The nanobody covered a stretch of β-sheet and the flanking loops on ApaG, a Co2+/Mg2+ efflux protein from Alteromonadaceae. This surface mixed small and aliphatic side chains with exposed backbone and scattered charges.

Target: MTLADDIKISVVTQLLENQSVPAENRYAFAYTIHMRNLSHYTVQLRNRYWQITNGNNKTHEVSGAGVVGEEPILEPNGEYTYTSGAVLDTPVGSMQGHFEFEDPTGNMFLVPVPIFSFIKANSVN

Starting nanobody: QVQLVESGGGLVQPGGSLRLSCAASGFSFRYANLAWFRQAPGKEREGVSWLSGVIDKPTYVDSVKDRFTISRHNANNTVYLQMNMLKPEDTAIYYCAATEAFDYRKHPKDFDYWGQGTQVTVSS

Predicted complex (target, then binder):
Amino acid sequence: MTLADDIKISVVTQLLENQSVPAENRYAFAYTIHMRNLSHYTVQLRNRYWQITNGNNKTHEVSGAGVVGEEPILEPNGEYTYTSGAVLDTPVGSMQGHFEFEDPTGNMFLVPVPIFSFIKANSVN
Amino acid sequence: QVQLVESGGGLVQPGGSLRLSCAASGFSFRYANLAWFRQAPGKEREGVSWLSGVIDKPTYVDSVKDRFTISRHNANNTVYLQMNMLKPEDTAIYYCAATEAFDYRKHPKDFDYWGQGTQVTVSS
Repeated sequence: MTLADDIKISVVTQLLENQSVPAENRYAFAYTIHMRNLSHYTVQLRNRYWQITNGNNKTHEVSGAGVVGEEPILEPNGEYTYTSGAVLDTPVGSMQGHFEFEDPTGNMFLVPVPIFSFIKANSVN
Repeated sequence: QVQLVESGGGLVQPGGSLRLSCAASGFSFRYANLAWFRQAPGKEREGVSWLSGVIDKPTYVDSVKDRFTISRHNANNTVYLQMNMLKPEDTAIYYCAATEAFDYRKHPKDFDYWGQGTQVTVSS
């Protein structure tokens, strides 16, 4: 079992209808990520990496320090939740990637985020 | 070309109010991350308020929390900072800043576009 196995990630997504402009092929989605540290070590989120794929299988990548301007510290049994957004040019898509955390000795490790979907709640036909 | 043009600064007595405006052009404003920074004489530029892009969520430095309000008006490509209960410590040049980046840190280095600034002076 690795330290990464003890960092639990869950994701919820939502279409932001008021922020979307379908006539311009602009679909805004919120994603809320919840993290829980089940390890006995204090860790700090340092970087994130995302692959975002639209409904036409076009992918782009995003990387950078922290999330939403923060580099949260997760103590043992600590939790952290944040919401951010993505704008797609299709009404469906997906996202996947990883977070990079720092352990108490300064070593970095990756926590993968399994692929999750952006979709309108009311699918039709 | 990108432009950010601040207005609404001036001289005000302690306890007074001002509304700063920042008119934007030349970039995709609707989903941009927006911020106000300030710089007092002899001090480093510091963040005041931030407005996250897609989710449109405001945050504030503790010293202005509950006194200042950031807002976005996409119809006229303008971001505002309503400043209430002003104190002499709020005296500074206020700068509007923006970035189209997906996520950002709150540091000035994370912002690509800057206005020229507007002076706010709160007399004691």

All structures and binding outcomes here were predicted computationally, and none was measured in an assay. Numbering runs sequentially along each chain, without an antibody scheme. Each candidate carried binder substitutions and was compared with the parent, the best design up to that point.

## Candidate 1

The substitution p.Tyr104Arg altered a CDR3 residue that made a backbone-to-backbone hydrogen bond with target Gly69. With the parent as baseline, it lowered predicted affinity sharply. No reliable pose emerged. A backbone bond needs no particular side chain, so that contact alone did not explain the loss.

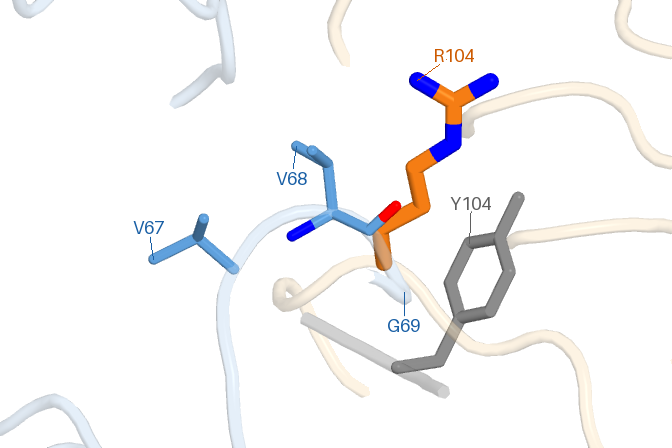
Binder p.Tyr104Arg, laid onto the parent's pose near target Val67, Val68 and Gly69, with the old side chain gray, the new one orange and the target blue. In every panel, a dashed line is a polar contact in that particular model; only those that persist from model to model count as bonds in the text.

## Candidate 2

In CDR3, p.Asp103Glu lengthened a residue that formed a salt bridge with target Arg48 and a hydrogen bond with Ser84. The mutant's predicted binding was greatly diminished, and its placement was uncertain. Since the charge was conserved, the extra methylene probably mispositioned the carboxylate.

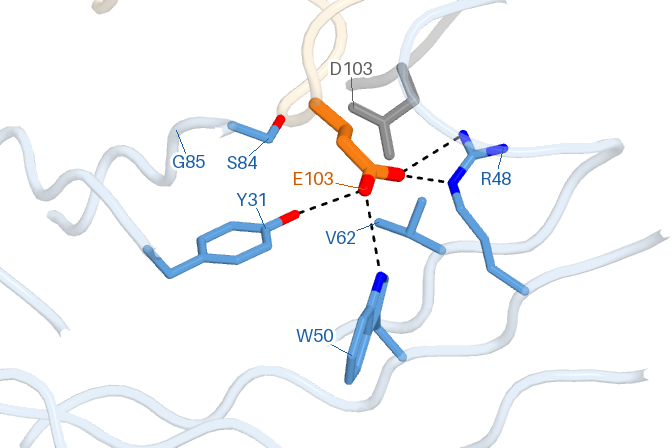
Binder p.Asp103Glu near target Arg48, Trp50 and Ser84.

## Candidate 3

The change was p.Val54Tyr in CDR2, where valine lay against target Gly85 and Val87 and its backbone hydrogen-bonded to Gln19. The modelled hold became much looser, with no dependable pose. The ring may have been too large for a spot so close to the sheet.

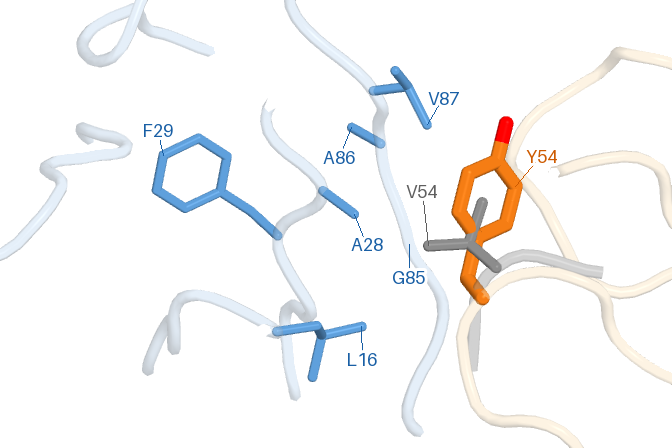
Binder p.Val54Tyr near target Ala28, Gly85 and Val87.

## Candidate 4

The pair p.Asp103Glu + p.Lys109Glu changed the partner of target Arg48 and a CDR3 lysine without lasting target contact. This variant was predicted to be a far weaker binder and could not be placed reliably. Glu103 alone had done similar harm, so the effect of Glu109 remained unknown.

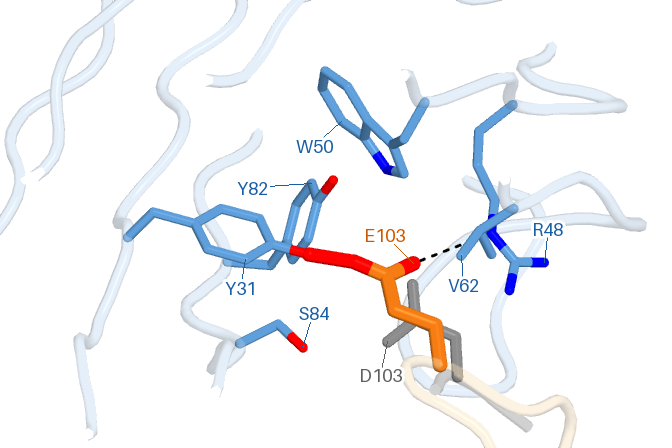
Binder p.Asp103Glu near target Arg48, Tyr82 and Ser84.

## Candidate 5

In p.Ser52Asn + p.His107Arg, neither original residue, in CDR2 and CDR3 respectively, touched the target consistently. Relative to the parent, the pair raised predicted affinity and was carried forward. Asn52 only grazed target Ser84 and Arg107 found no steady partner, so the contacts did not explain the gain.

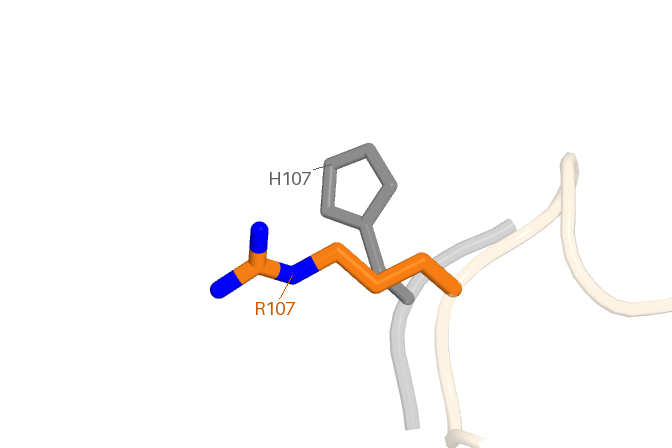
Binder p.His107Arg, with no target residue close enough to draw.

## Candidate 6

In CDR1, p.Tyr31Phe removed the hydroxyl from a residue that hydrogen-bonded to the target's Gln19 backbone and rested against Gln19, Arg26 and Val87. Predicted binding of the mutant was diminished. Phe31 kept the packing but lost the hydrogen bond, and binder Ile55 lost contact with target Ala30. The hydroxyl probably helped fix the ring in place.

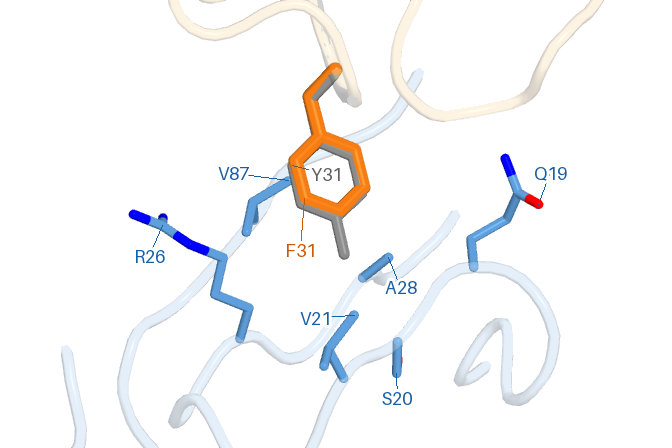
Binder p.Tyr31Phe near target Gln19, Arg26 and Val87.

## Candidate 7

The change p.Tyr31Arg replaced the same ring, between target Gln19, Arg26 and Val87, with a flexible cation. The computed hold was much looser, and no trustworthy pose resulted. Losing the ring and bringing positive charge near target Arg26 may both have hurt.

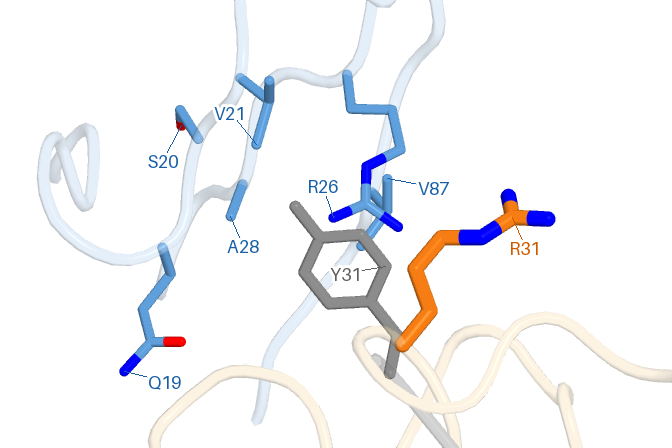
Binder p.Tyr31Arg near target Gln19, Val21 and Arg26.

## Candidate 8

In CDR2, p.Ile55Ser shortened a side chain nestled among target Leu16, Ala30, Thr83 and Ser84. The variant was expected to bind far more weakly, and its position was unresolved. Small, polar serine presumably left this partly hydrophobic patch uncovered.

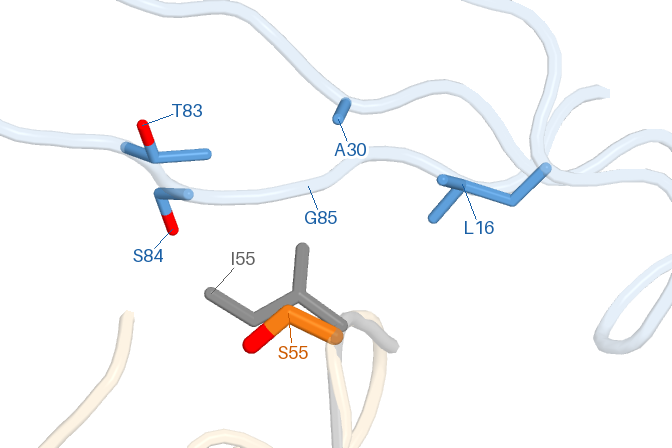
Binder p.Ile55Ser, laid onto the parent's pose near target Leu16, Ala30 and Thr83.

## Candidate 9

The pair p.Tyr31Ser + p.Phe102Leu removed the CDR1 ring beside target Gln19 and a CDR3 ring touching the target's Tyr31, Ile52, Val62 and Ala86. Against the parent, predicted affinity fell steeply, with no credible pose. Losing the binder's tyrosine could have sufficed, but leucine's share could not be separated.

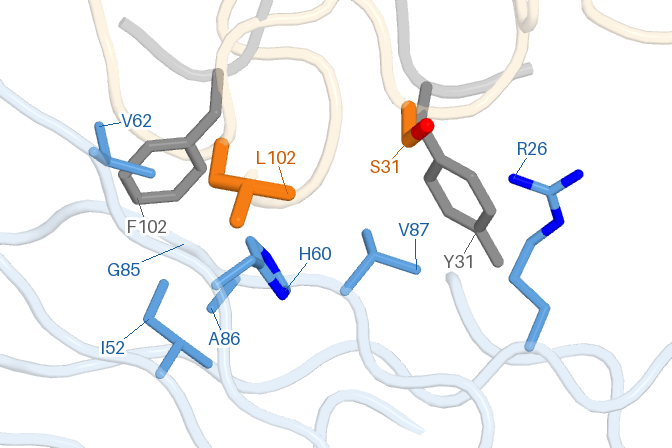
Binder p.Tyr31Ser + p.Phe102Leu near target Arg26, Ile52, Val62 and Val87.

## Candidate 10

In p.Tyr31Lys + p.Asp56Glu, the tyrosine bonded to target Gln19 changed along with a CDR2 aspartate that only brushed Gln19. The mutant's modelled binding was greatly diminished, and its placement was unreliable. Lysine plausibly shared arginine's drawbacks, although Glu56 was not tested alone.

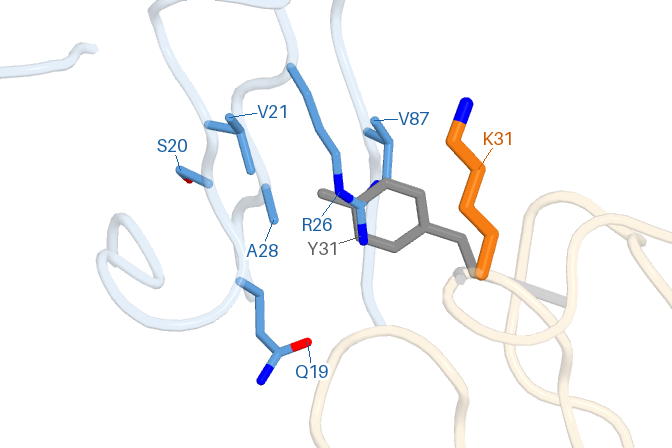
Binder p.Tyr31Lys near target Gln19, Arg26 and Val87.

## Candidate 11

The change p.Val54Pro + p.Phe102Tyr involved the valine bonded through its backbone to target Gln19 and the ring beside target Ile52 and Val62. The predicted hold was looser. Pro54 still met target Gly85 and Val87 but lost the hydrogen bond, as might be expected without an amide hydrogen. Tyr102 packed only against Val87, and binder Ile55 traded target Thr83 for Gly85. Either substitution could have been responsible.

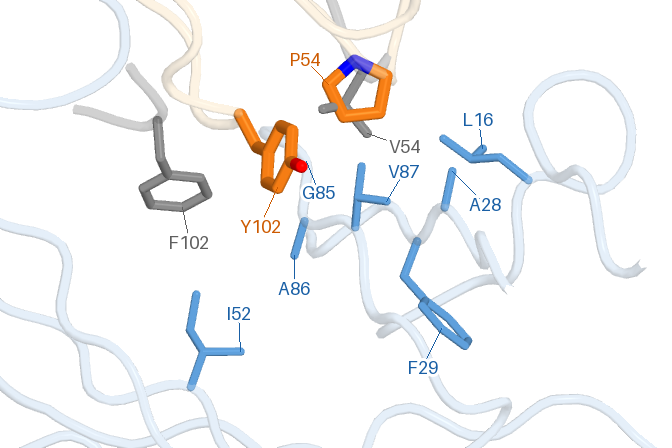
Binder p.Val54Pro + p.Phe102Tyr near target Ile52, Gly85 and Val87.

## Candidate 12

The pair p.Pro58Thr + p.Phe102Thr replaced a CDR2 proline without steady target contact and the ring lying on the target's Tyr31, Ile52, Val62 and Ala86. This variant was predicted to be a stronger binder and became the parent. Thr58 made no lasting contact, Thr102 rested on target Val87, and the backbone of binder Tyr104 gained a hydrogen bond to target Ser84. CDR3 may have settled differently against the strand, though neither substitution could be credited alone.

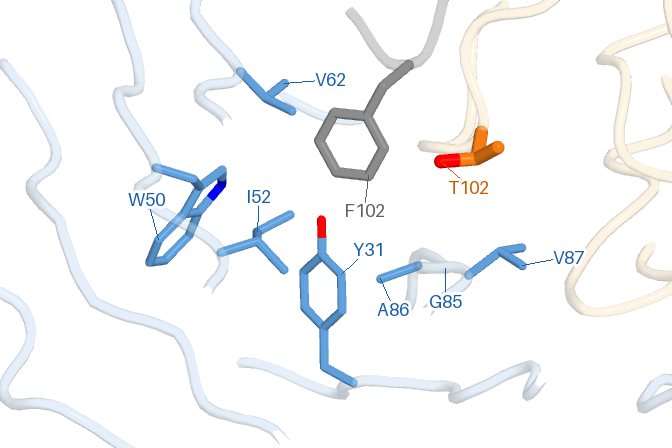
Binder p.Phe102Thr near the target's Tyr31, Ile52, Val62 and Val87.

## Candidate 13

The substitution p.Tyr104Arg returned, with the tyrosine now touching target Val68 and bonded through its backbone to Ser84. With the new parent as baseline, it raised predicted affinity and was kept. Arg104 preserved those contacts, packed against Ser84 and hydrogen-bonded to the Thr83 backbone. The contrast with candidate 1 suggested that intervening substitutions had brought the strand within reach of its long, hydrogen-donating side chain.

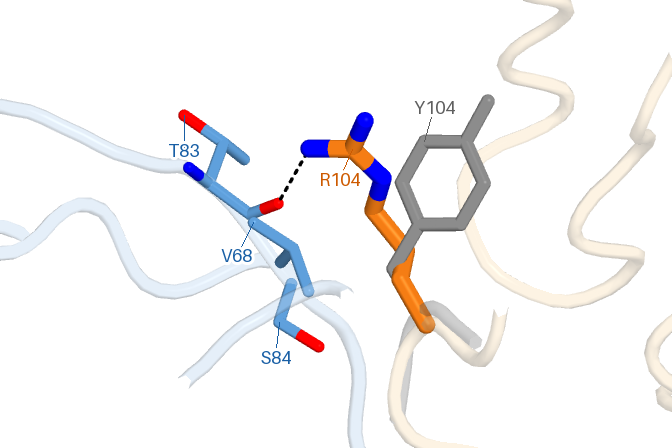
Binder p.Tyr104Arg near target Val68, Thr83 and Ser84.

## Candidate 14

The pair p.Tyr31Leu + p.Asp103Glu altered the partners of the target's Gln19 backbone and Arg48. Predicted binding of the mutant was greatly diminished. Leu31 kept its packing but lost the hydrogen bond, and binder Arg30 left target Val21. Glu103 retained the salt bridge and gained hydrogen bonds to the target's Tyr31, Trp50 and Gly85. Binder Thr102 also bonded to Gly85, and Lys106 paired with target Glu70. These additions apparently did not compensate for changing two sensitive positions.

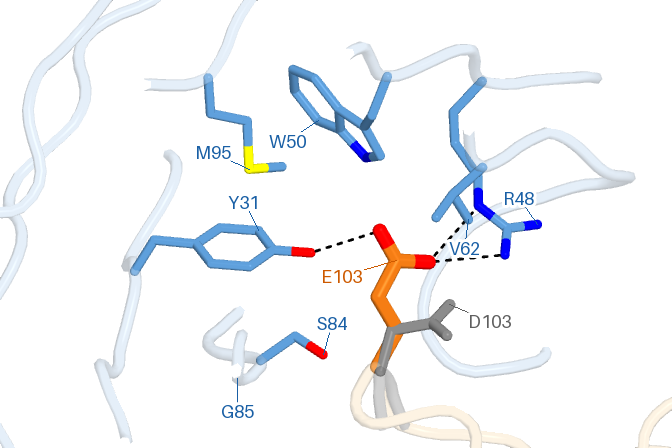
Binder p.Asp103Glu near the target's Tyr31, Arg48, Trp50 and Gly85.

## Candidate 15

The change p.Tyr31Gln + p.Thr102Val replaced two residues that both touched target Val87, the tyrosine also bonding to Gln19. The modelled hold was much looser, with no convincing pose. Glutamine could donate a hydrogen bond but probably could not stand in for the ring, and valine's effect was not isolated.

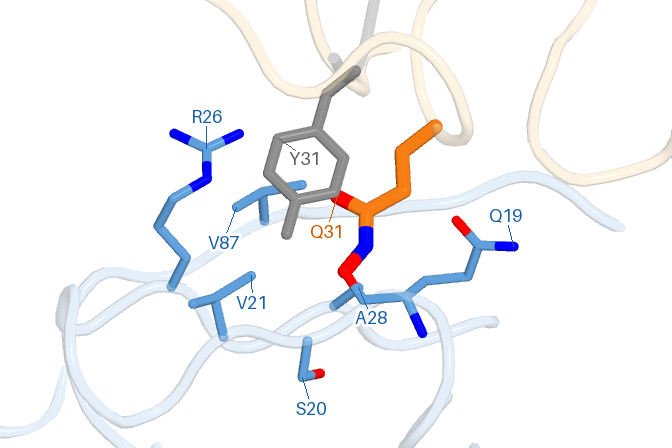
Binder p.Tyr31Gln near target Gln19, Arg26 and Val87.

## Candidate 16

In CDR3, p.Arg105Lys replaced a cation lying close to the like-charged target Arg48. The variant was predicted to be a weaker binder. Lys105 remained near Arg48, binder Lys106 lost contact with target Val68, and binder Arg107 gained a hydrogen bond to the target's Gly69 backbone. Lysine's more concentrated charge may have been harder to accommodate there.

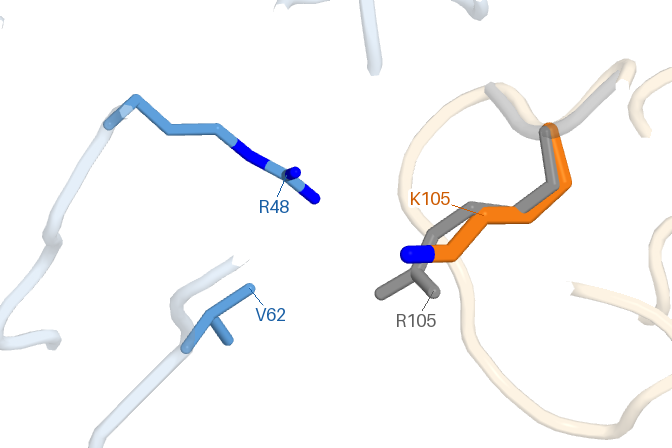
Binder p.Arg105Lys near target Arg48 and Val62.

## What the target favored

Candidate 13 was the best design, carrying p.Ser52Asn + p.Pro58Thr + p.Phe102Thr + p.Tyr104Arg + p.His107Arg. Its predicted binding far exceeded that of the start, and its interface was modelled with confidence.

Final nanobody: QVQLVESGGGLVQPGGSLRLSCAASGFSFRYANLAWFRQAPGKEREGVSWLNGVIDKTTYVDSVKDRFTISRHNANNTVYLQMNMLKPEDTAIYYCAATEATDRRKRPKDFDYWGQGTQVTVSS

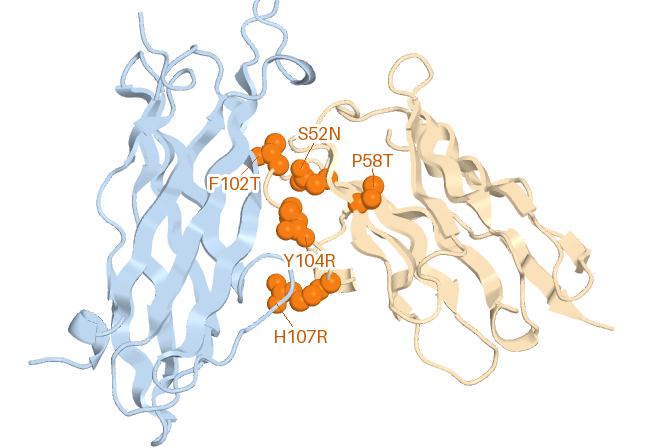
The final complex, with the target pale blue, the binder pale orange and side chains that differ from the start as orange spheres.

The predictions favored tyrosine at binder position 31, with its ring against target Arg26 and Val87 and its hydroxyl reaching the Gln19 backbone. In CDR2, they favored compact Val54, bonded through its backbone to target Gln19, and hydrophobic Ile55 over target Leu16 and Ala30.

In CDR3, they favored short, acidic Asp103 opposite target Arg48, and arginine over lysine at 105. Position 102 did not need a ring, since threonine served alongside Thr58. Arg104 suited the target's Thr83 and Ser84, but only in the later background.

The predictions argued against replacing binder Tyr31, putting a bulky ring at 54, making 55 small and polar, or lengthening the acid at 103.